# Nanobody substitutions at the interface with Phytoplasma IF-1

The target is translation initiation factor IF-1 from Phytoplasma.

Target sequence: MTNDKVSDAIVVEALPNAKFTLRLPDGRKIIGYISGKIRMSKINILEGDTVQVDHKGRIVYRFIKKEYHK

Starting nanobody, numbered sequentially along the chain: EVQLVESGGGLVRAGGSLRLSCAASLRSSDLSIIFMGWFRQDPGKEREFVAAINWIGGSTSYPDSVKGRFTISKDNARNAVYLQMNNLKPEDTAVYYCAVDVSRRGSGAIYRYWGQGTQVTVSS

A model of the two together, with the target as the first chain:
């Protein structure tokens, strides 16, 4: 877990079967799916969210929109 | 809805440094910056990713070709990013484009905007 390489990504589209089109910083699109950690946390992944994704396409973190106060 | 203003390009000898700047003007209060960063392009080729910063978490991303030589940073107050380019090589010669990904609150729609580009030329 701790040494797995992750990338930030934008969720651009929700797909059937709890999958998502993600855009990586380099512009590539990949298909992502939620990790057990995300499911256990009951976090809903929505279009427009920023996430971290591992090299296998597993979404392991969703950034919190704390910039609401901004 | 979004304007990007970039600057800082120029001519420099190999081994030199340049600092690029890009500021975003968001015309609507329901737009939020998600990623902001830099791409570069040689004529006739696809744009190549150079650097990006996650606006929320501040994490940065680079391809191996520039890692260790280029540093992206941001200024939240100005909606701006900067690219410090050190140890420049002739192969870094390109037009550098600023890019921003924004989302609209409520809809989740993602929009990407591009700057007009700034030339960086690295001579031997």
């Amino acid at each position: 877990m701790t040494n797995d390489k992750v990338s930030d990504a934008i969720v651009v589209e929700a797909l059937p079967n709890a999958k998502f089109t993600l855009r990586l910083p380099d512009g590539r699109k990949i298909i992502g799916y939620i990790s057990g950690k995300i499911r256990m946390s009951k976090i809903n992944i929505l279009e427009g969210d920023t996430v971290q994704v591992d090299h296998k396409g597993r979404i392991v973190y969703r950034f919190i929109k704390k910039e609401y106060h901004k | 809805e979004v304007q990007l203003v970039e600057s800082g390009g120029g001519l420099v000898r190999a081994g030199g440094s340049l600092r690029l700047s890009c500021a975003a003007s968001l015309r609507s209060s329901d737009l939020s910056i998600i990623f902001m960063g830099w791409f570069r392009q040689d004529p006739g080729k696809e744009r190549e990713f150079v650097a990006a910063i996650n606006w929320i978490g501040g994490s940065t991303s680079y391809p191996d070709s520039v890692k260790g030589r280029f540093t992206i940073s941001k200024d939240n107050a100005r909606n701006a990013v900067y690219l410090q380019m050190n140890n420049l090589k002739p192969e870094d010669t390109a037009v550098y484009y600023c890019a921003v990904d924004v989302s609209r609150r409520g809809s989740g729609a993602i929009y990407r905007y591009w700057g007009q580009g700034t030339q960086v030329t690295v001579s031997s």

All structures and binding outcomes described here are computational predictions, not measurements.

## CDR2 and CDR3 near target Phe63, Gly48 and Arg23

The first mutant has alanine in place of Gly57, a binder CDR2 residue that grazes target Phe63. If tested, it should come out level with the starting design, which remains the best design so far. Alanine rests against Phe63, but binder Ile56 loses its contact with that ring, so one nonpolar contact may simply replace another.

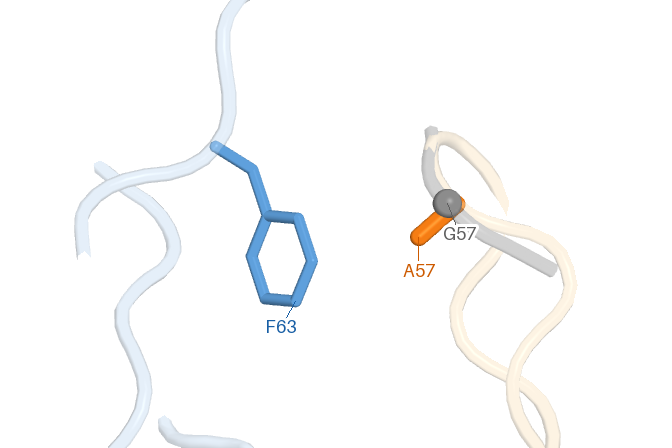
Alanine in place of Gly57 beside Phe63, with the old side chain gray, the new one orange and target residues blue. Each close-up shows one of several predicted models, with close polar atoms joined by dashes; some don't hold up in repeat predictions, and the text doesn't count them.

In CDR3, binder Gly108 lightly touches target Glu47 and Gly48. Given threonine in its place, the mutant is expected to fall short of the best design so far in binding. The complex cannot be modelled reliably, so no new contacts can be assigned. The loop may have little room for a side chain here.

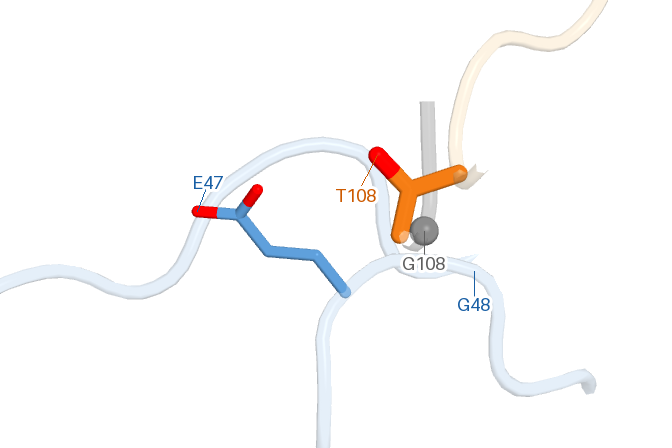
Threonine in place of Gly108, with target Glu47 and Gly48.

Leucine in place of Gly108 puts a larger, nonpolar group beside the same two target residues. The complex is predicted to form less readily, and its geometry is again uncertain. Since polar and nonpolar replacements both fare poorly, the loop probably needs glycine's small size or backbone freedom.

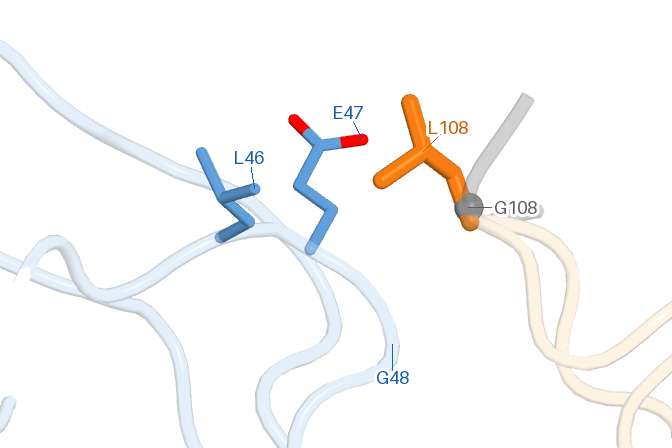
Leucine in place of Gly108, with target Leu46, Glu47 and Gly48.

The next mutant has threonine in place of Asp101, a binder CDR3 residue that lies against target Ile10 and forms a salt bridge with target Arg23. Its predicted binding is judged worse than that of the best design so far. No dependable arrangement emerges, but neutral threonine cannot preserve the charge pair, which is the likely cost.

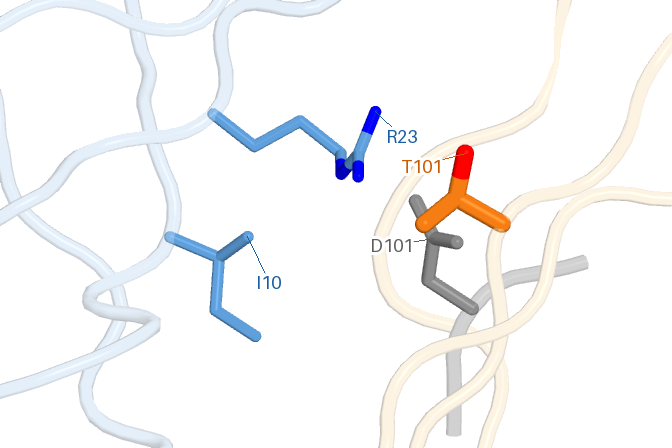
Threonine in place of Asp101, with target Ile10 and Arg23.

Asparagine in place of Gly57 introduces an amide where the binder skims target Phe63. Affinity is estimated to be lower than that of the best design so far, and the binder's placement is uncertain. A polar group may suit this aromatic neighbor less well than alanine's methyl does.

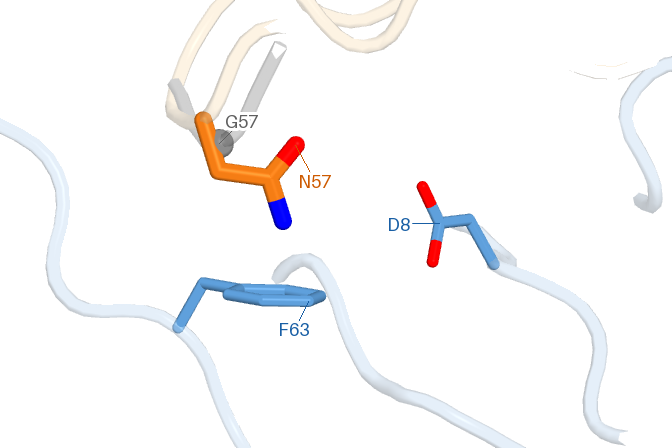
Asparagine in place of Gly57, with target Asp8 and Phe63.

## CDR3 and the surface from target Ile10 to Pro25

Valine in place of Ile110 shortens a binder CDR3 side chain that contacts target Ile10 and Gly48. The prediction is probably tighter binding, and this mutant becomes the best design so far. Valine keeps the Ile10 contact and gives up Gly48, whose backbone now hydrogen-bonds to the backbone of binder Gly108. Binder Ile56 also leaves target Phe63. Removing a methyl group plausibly lets CDR3 settle close enough for the two backbones to pair.

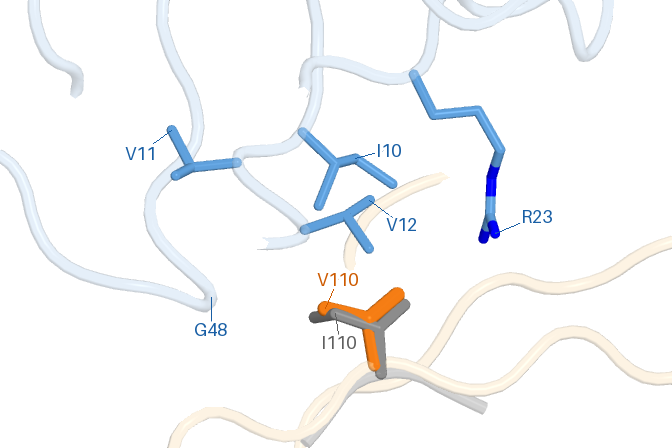
Valine in place of Ile110, with target Ile10, Val11, Val12, Arg23 and Gly48.

With Val110 carried forward, a double mutant takes methionine in place of Ser107, which brushes target Glu47, and asparagine in place of Gly108, which makes the backbone bond to target Gly48. If tested, it should come out behind the best design so far. The model offers no trustworthy placement. The two effects cannot be separated, although the result agrees with the earlier replacements of Gly108.

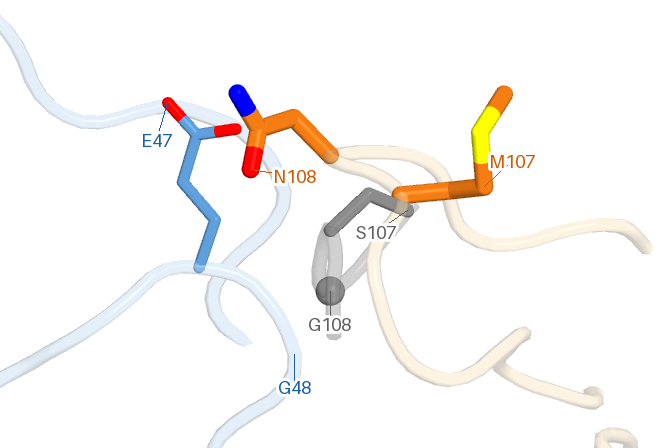
Methionine in place of Ser107 and asparagine in place of Gly108, with target Glu47 and Gly48.

Another mutant combines glutamate in place of Ser61, a CDR2 residue just touching target Pro25, with tryptophan in place of Arg112, a CDR3 residue close to the like charge of target Arg23. Given both substitutions, it is expected to bind less well than the best design so far. Glu61 forms a salt bridge with target Lys5, Trp112 lies against target Arg23 and Gly27, and binder Ile56 moves from target Lys65 to Phe63. These apparently favorable contacts do not explain the loss, and neither substitution can be singled out.

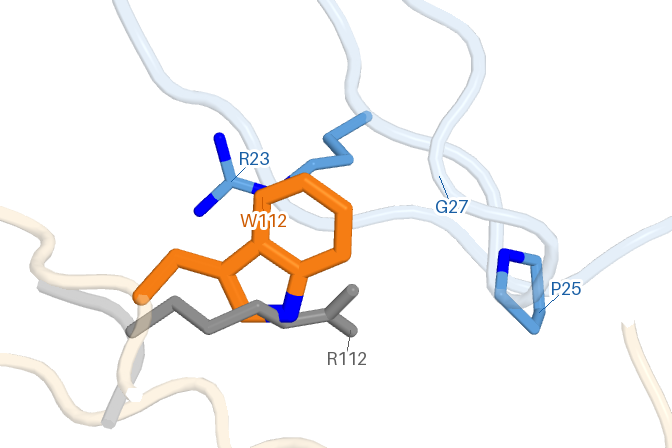
Tryptophan in place of Arg112, with target Arg23, Pro25 and Gly27.

## CDR1, CDR2 and the surface from target Asp8 to Lys65

The next pair is leucine in place of Ile34, a CDR1 residue resting on target Ile10 and Thr50, and histidine in place of Ser59, a CDR2 residue hydrogen-bonded to target Asp8. The complex is predicted to form far more readily, and both substitutions enter the best design so far. Leu34 keeps the same partners. His59 retains the hydrogen bond while laying its ring against Asp8 and target Phe63, and binder Val110 gains contact with target Val12. A closer overall fit is a plausible cause, but the credit belongs to the pair.

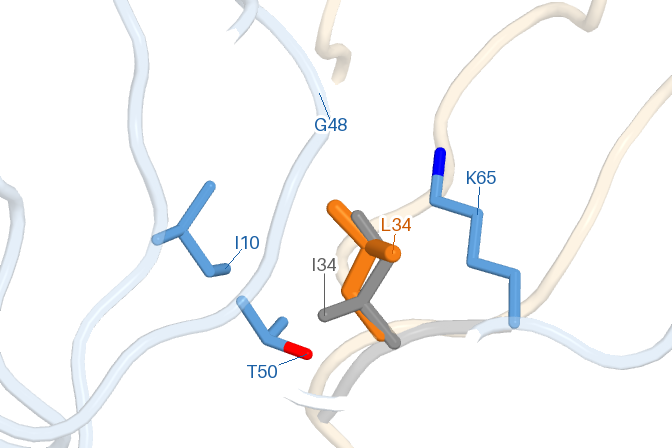
Leucine in place of Ile34, with target Ile10, Gly48, Thr50 and Lys65.

On this background, proline in place of Gly57 alters the binder's glancing contact with target Phe63. Predicted binding is judged better, making this the best design so far. The proline ring sits against Phe63 with no other contact lost. Alanine reached the same residue in the starting design without a predicted gain, so proline may help by stiffening the loop as well as supplying nonpolar surface.

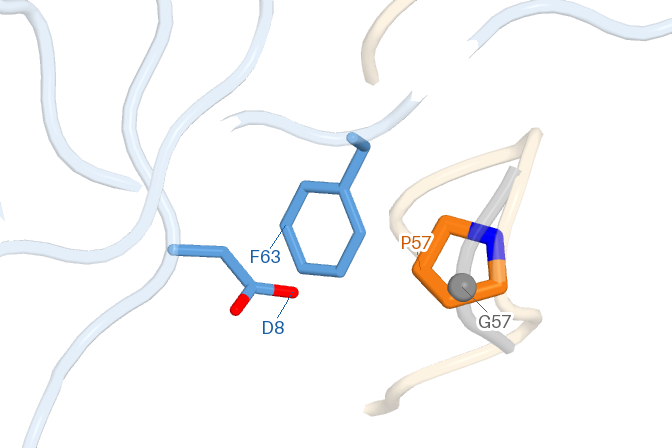
Proline in place of Gly57, with target Asp8 and Phe63.

Tyrosine in place of Asn54 enlarges a binder CDR2 residue that touches and hydrogen-bonds to target Asp8. Affinity is estimated to be close to that of the best design so far, and asparagine stays. Tyrosine bonds to the Asp8 backbone and spreads over target Asp8, Ala9, Ile10, Pro25 and Thr50, while binder Arg112 meets target Arg23. However, binder Phe35 loses Asp8 and Ala9, and binder Leu34 trades Thr50 for target Gly48. The new ring seems largely to take over surface that its neighbors already covered.

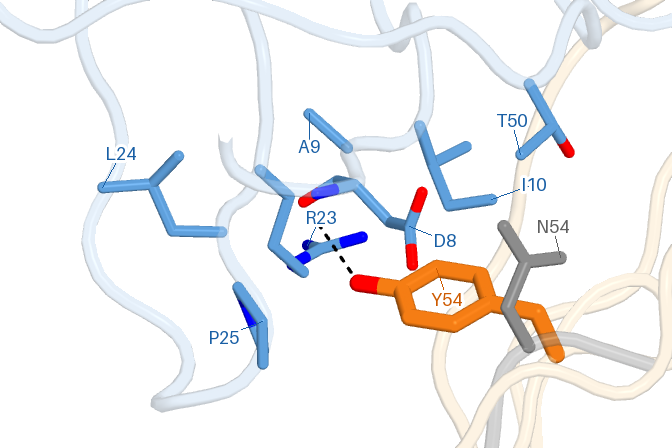
Tyrosine in place of Asn54, with target Asp8, Ala9, Ile10, Arg23, Leu24, Pro25 and Thr50.

Alanine in place of Ser103 removes a binder CDR3 hydroxyl that hydrogen-bonds to target Lys65. Predicted binding is probably indistinguishable from that of the best design so far, which is retained. Alanine only grazes target Gly48. The lost bond appears to be worth little, perhaps because water serves a flexible lysine equally well.

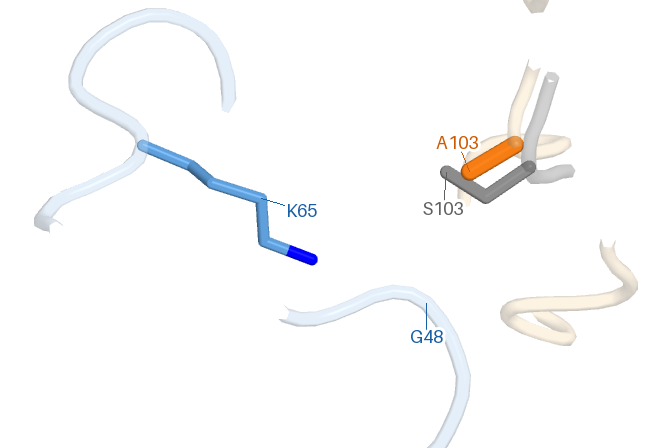
Alanine in place of Ser103, with target Gly48 and Lys65.

The following mutant has asparagine in place of His59, the binder residue that bonds to target Asp8 and contacts Phe63. If tested, it should come out even with the best design so far, so histidine stays. Asparagine keeps the bond and contact with Asp8 but loses Phe63, while binder Ser32 gains a hydrogen bond to target Lys65. With Pro57 present, the ring at position 59 seems dispensable.

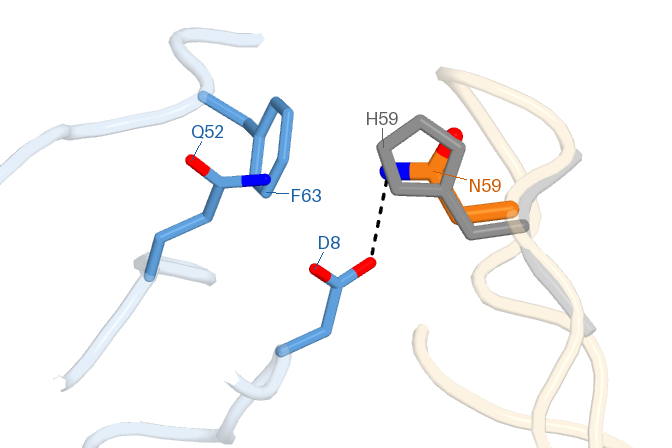
Asparagine in place of His59, with target Asp8, Gln52 and Phe63.

Arginine in place of Asn54 puts a positive charge on the binder where an amide bonds to target Asp8. Given this substitution, the mutant is expected to fall far short of the best design so far in binding. Rather than pairing with Asp8, arginine contacts target Ile10 and hydrogen-bonds to Thr50, and the binder shifts. Binder Leu34, Phe35 and Asp101 lose target Thr50, Ala9 and Ile10, respectively, while CDR3 makes new contacts with target Arg23, Gly27 and Lys29. Because bulky tyrosine is tolerated, the likely problem is charge or the lost bond to Asp8, more than size alone.

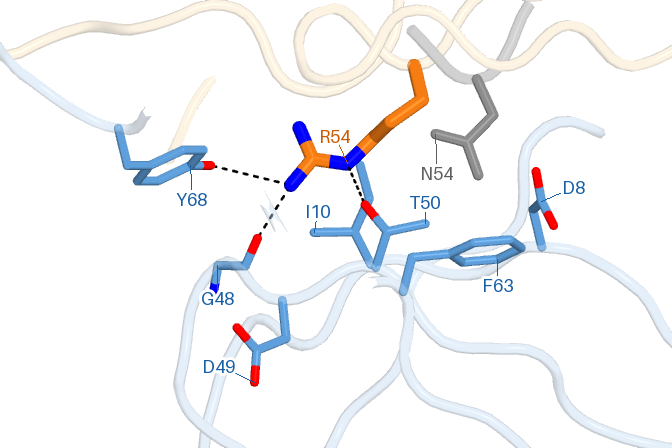
Arginine in place of Asn54, with target Asp8, Ile10, Gly48, Asp49, Thr50, Phe63 and Tyr68.

## The rim of the interface

Leucine in place of Arg105 changes a binder CDR3 residue that has no persistent target contact. The complex is predicted to form far less readily than with the best design so far. The binder shifts, with leucine skimming target Ile10, Val11, Arg23, Glu47 and Gly48. The backbones of binder Ser107 and Gly108 now bond to target Lys29, and binder Val110 meets Arg23. Lost are the Gly108 bond to Gly48 and the contacts of binder Leu34 with target Thr50 and binder Asp101 with Ile10. Leucine may favor a different loop shape, so even a residue without contacts can matter.

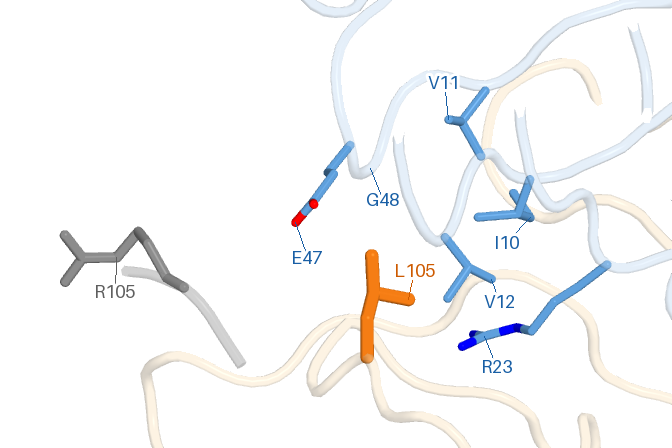
Leucine in place of Arg105, with the old binder laid onto the new pose and target Ile10, Val11, Val12, Arg23, Glu47 and Gly48 drawn.

Histidine in place of Ser61 enlarges a binder residue resting on target Pro25. Its predicted binding is judged equivalent to that of the best design so far, and serine stays. Histidine keeps Pro25 and adds both contact and a hydrogen bond with target Asp8. That aspartate already bonds to binder Asn54 and His59, so another donor may add little.

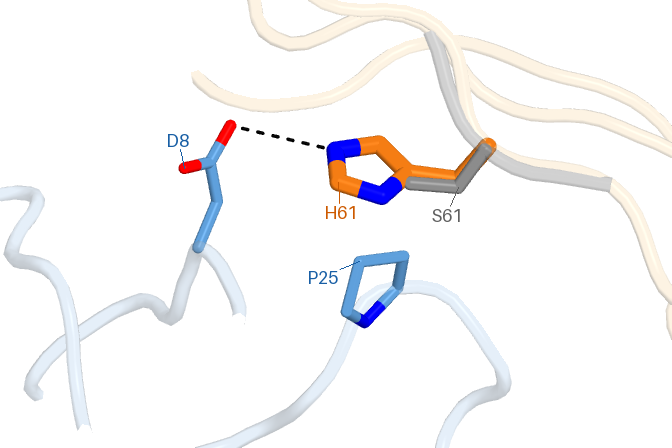
Histidine in place of Ser61, with target Asp8 and Pro25.

Arginine in place of Ser32 lengthens a binder CDR1 residue with no lasting target contact. Affinity is estimated to be similar to that of the best design so far, which is kept. Arginine hydrogen-bonds to the backbone of target Gly48 and lies along target Lys65. The cost of ordering a long side chain beside another positive charge may offset the new bond.

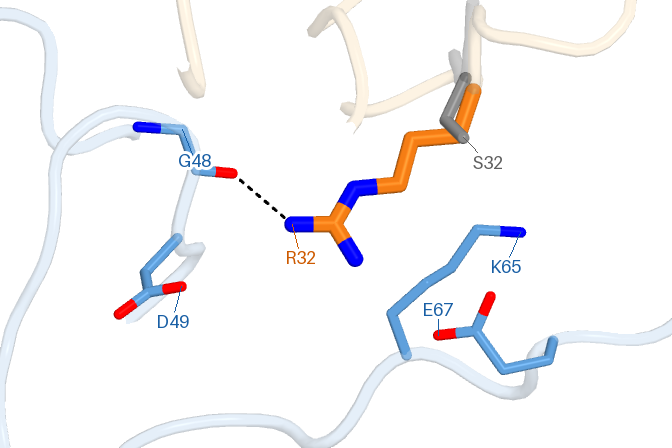
Arginine in place of Ser32, with target Gly48, Asp49, Lys65 and Glu67.

Isoleucine in place of Arg105 again alters the CDR3 residue that lacks a regular target partner. Predicted binding is probably no different from that of the best design so far, and arginine stays. Isoleucine only brushes target Tyr68. Losing the charge therefore cannot by itself explain the leucine result. Side-chain branching may affect the loop, but the contacts do not settle why the two isomers differ.

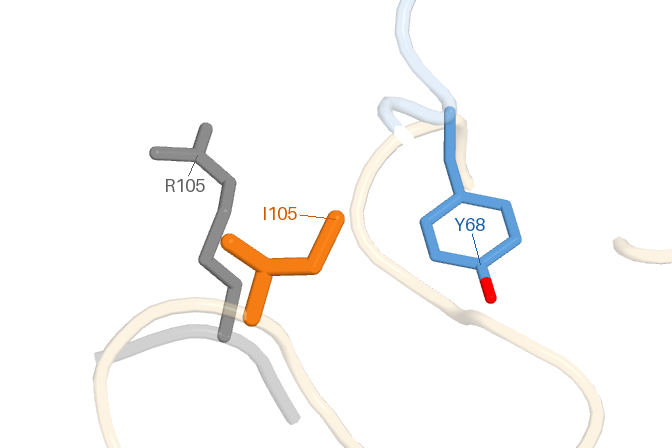
Isoleucine in place of Arg105, with target Tyr68.

## The assembled interface

The best design overall has leucine in place of Ile34, proline in place of Gly57, histidine in place of Ser59 and valine in place of Ile110. It is predicted to bind far better than the starting nanobody, and its interface is modelled with confidence.

Final sequence: EVQLVESGGGLVRAGGSLRLSCAASLRSSDLSILFMGWFRQDPGKEREFVAAINWIPGHTSYPDSVKGRFTISKDNARNAVYLQMNNLKPEDTAVYYCAVDVSRRGSGAVYRYWGQGTQVTVSS

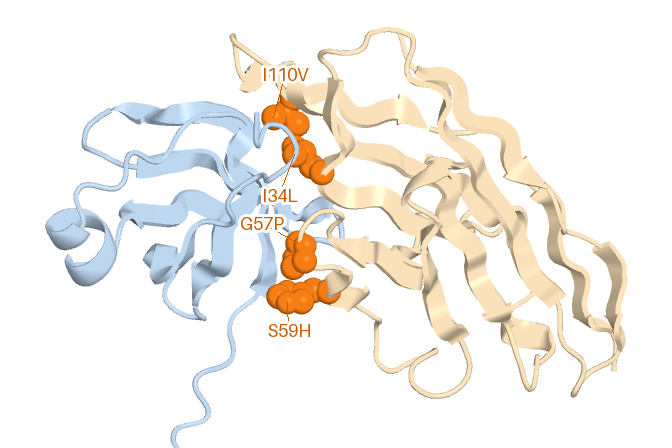
The whole final complex, with the target pale blue, the binder pale orange and the side chains that differ from the start as orange spheres.

The predictions favor a binder that covers the surface around target Ile10 with well-fitted nonpolar side chains: Leu34 against Ile10 and Thr50, and the compact Val110 against Ile10 and Val12. Binder Phe35 spans target Asp8 to Ile10 and Pro25, while framework Phe39 and Phe49 cover the Pro25–Asp26 loop, though none of these three was varied. Target Phe63 is best matched by proline at binder position 57.

Among polar contacts, the predictions favor an acid at binder position 101 opposite target Arg23, glycine at 108 for the backbone bond to target Gly48, and neutral hydrogen-bond donors at 54 and 59 facing target Asp8. Extra bonds from positions 32 and 61 bring no predicted gain, and the bond from 103 appears optional. The substitutions to avoid are a side chain at 108, threonine at 101, asparagine at 57, the pairing of Glu61 with Trp112, and above all arginine at 54 or leucine at 105, each of which shifts the modelled binder and breaks central contacts.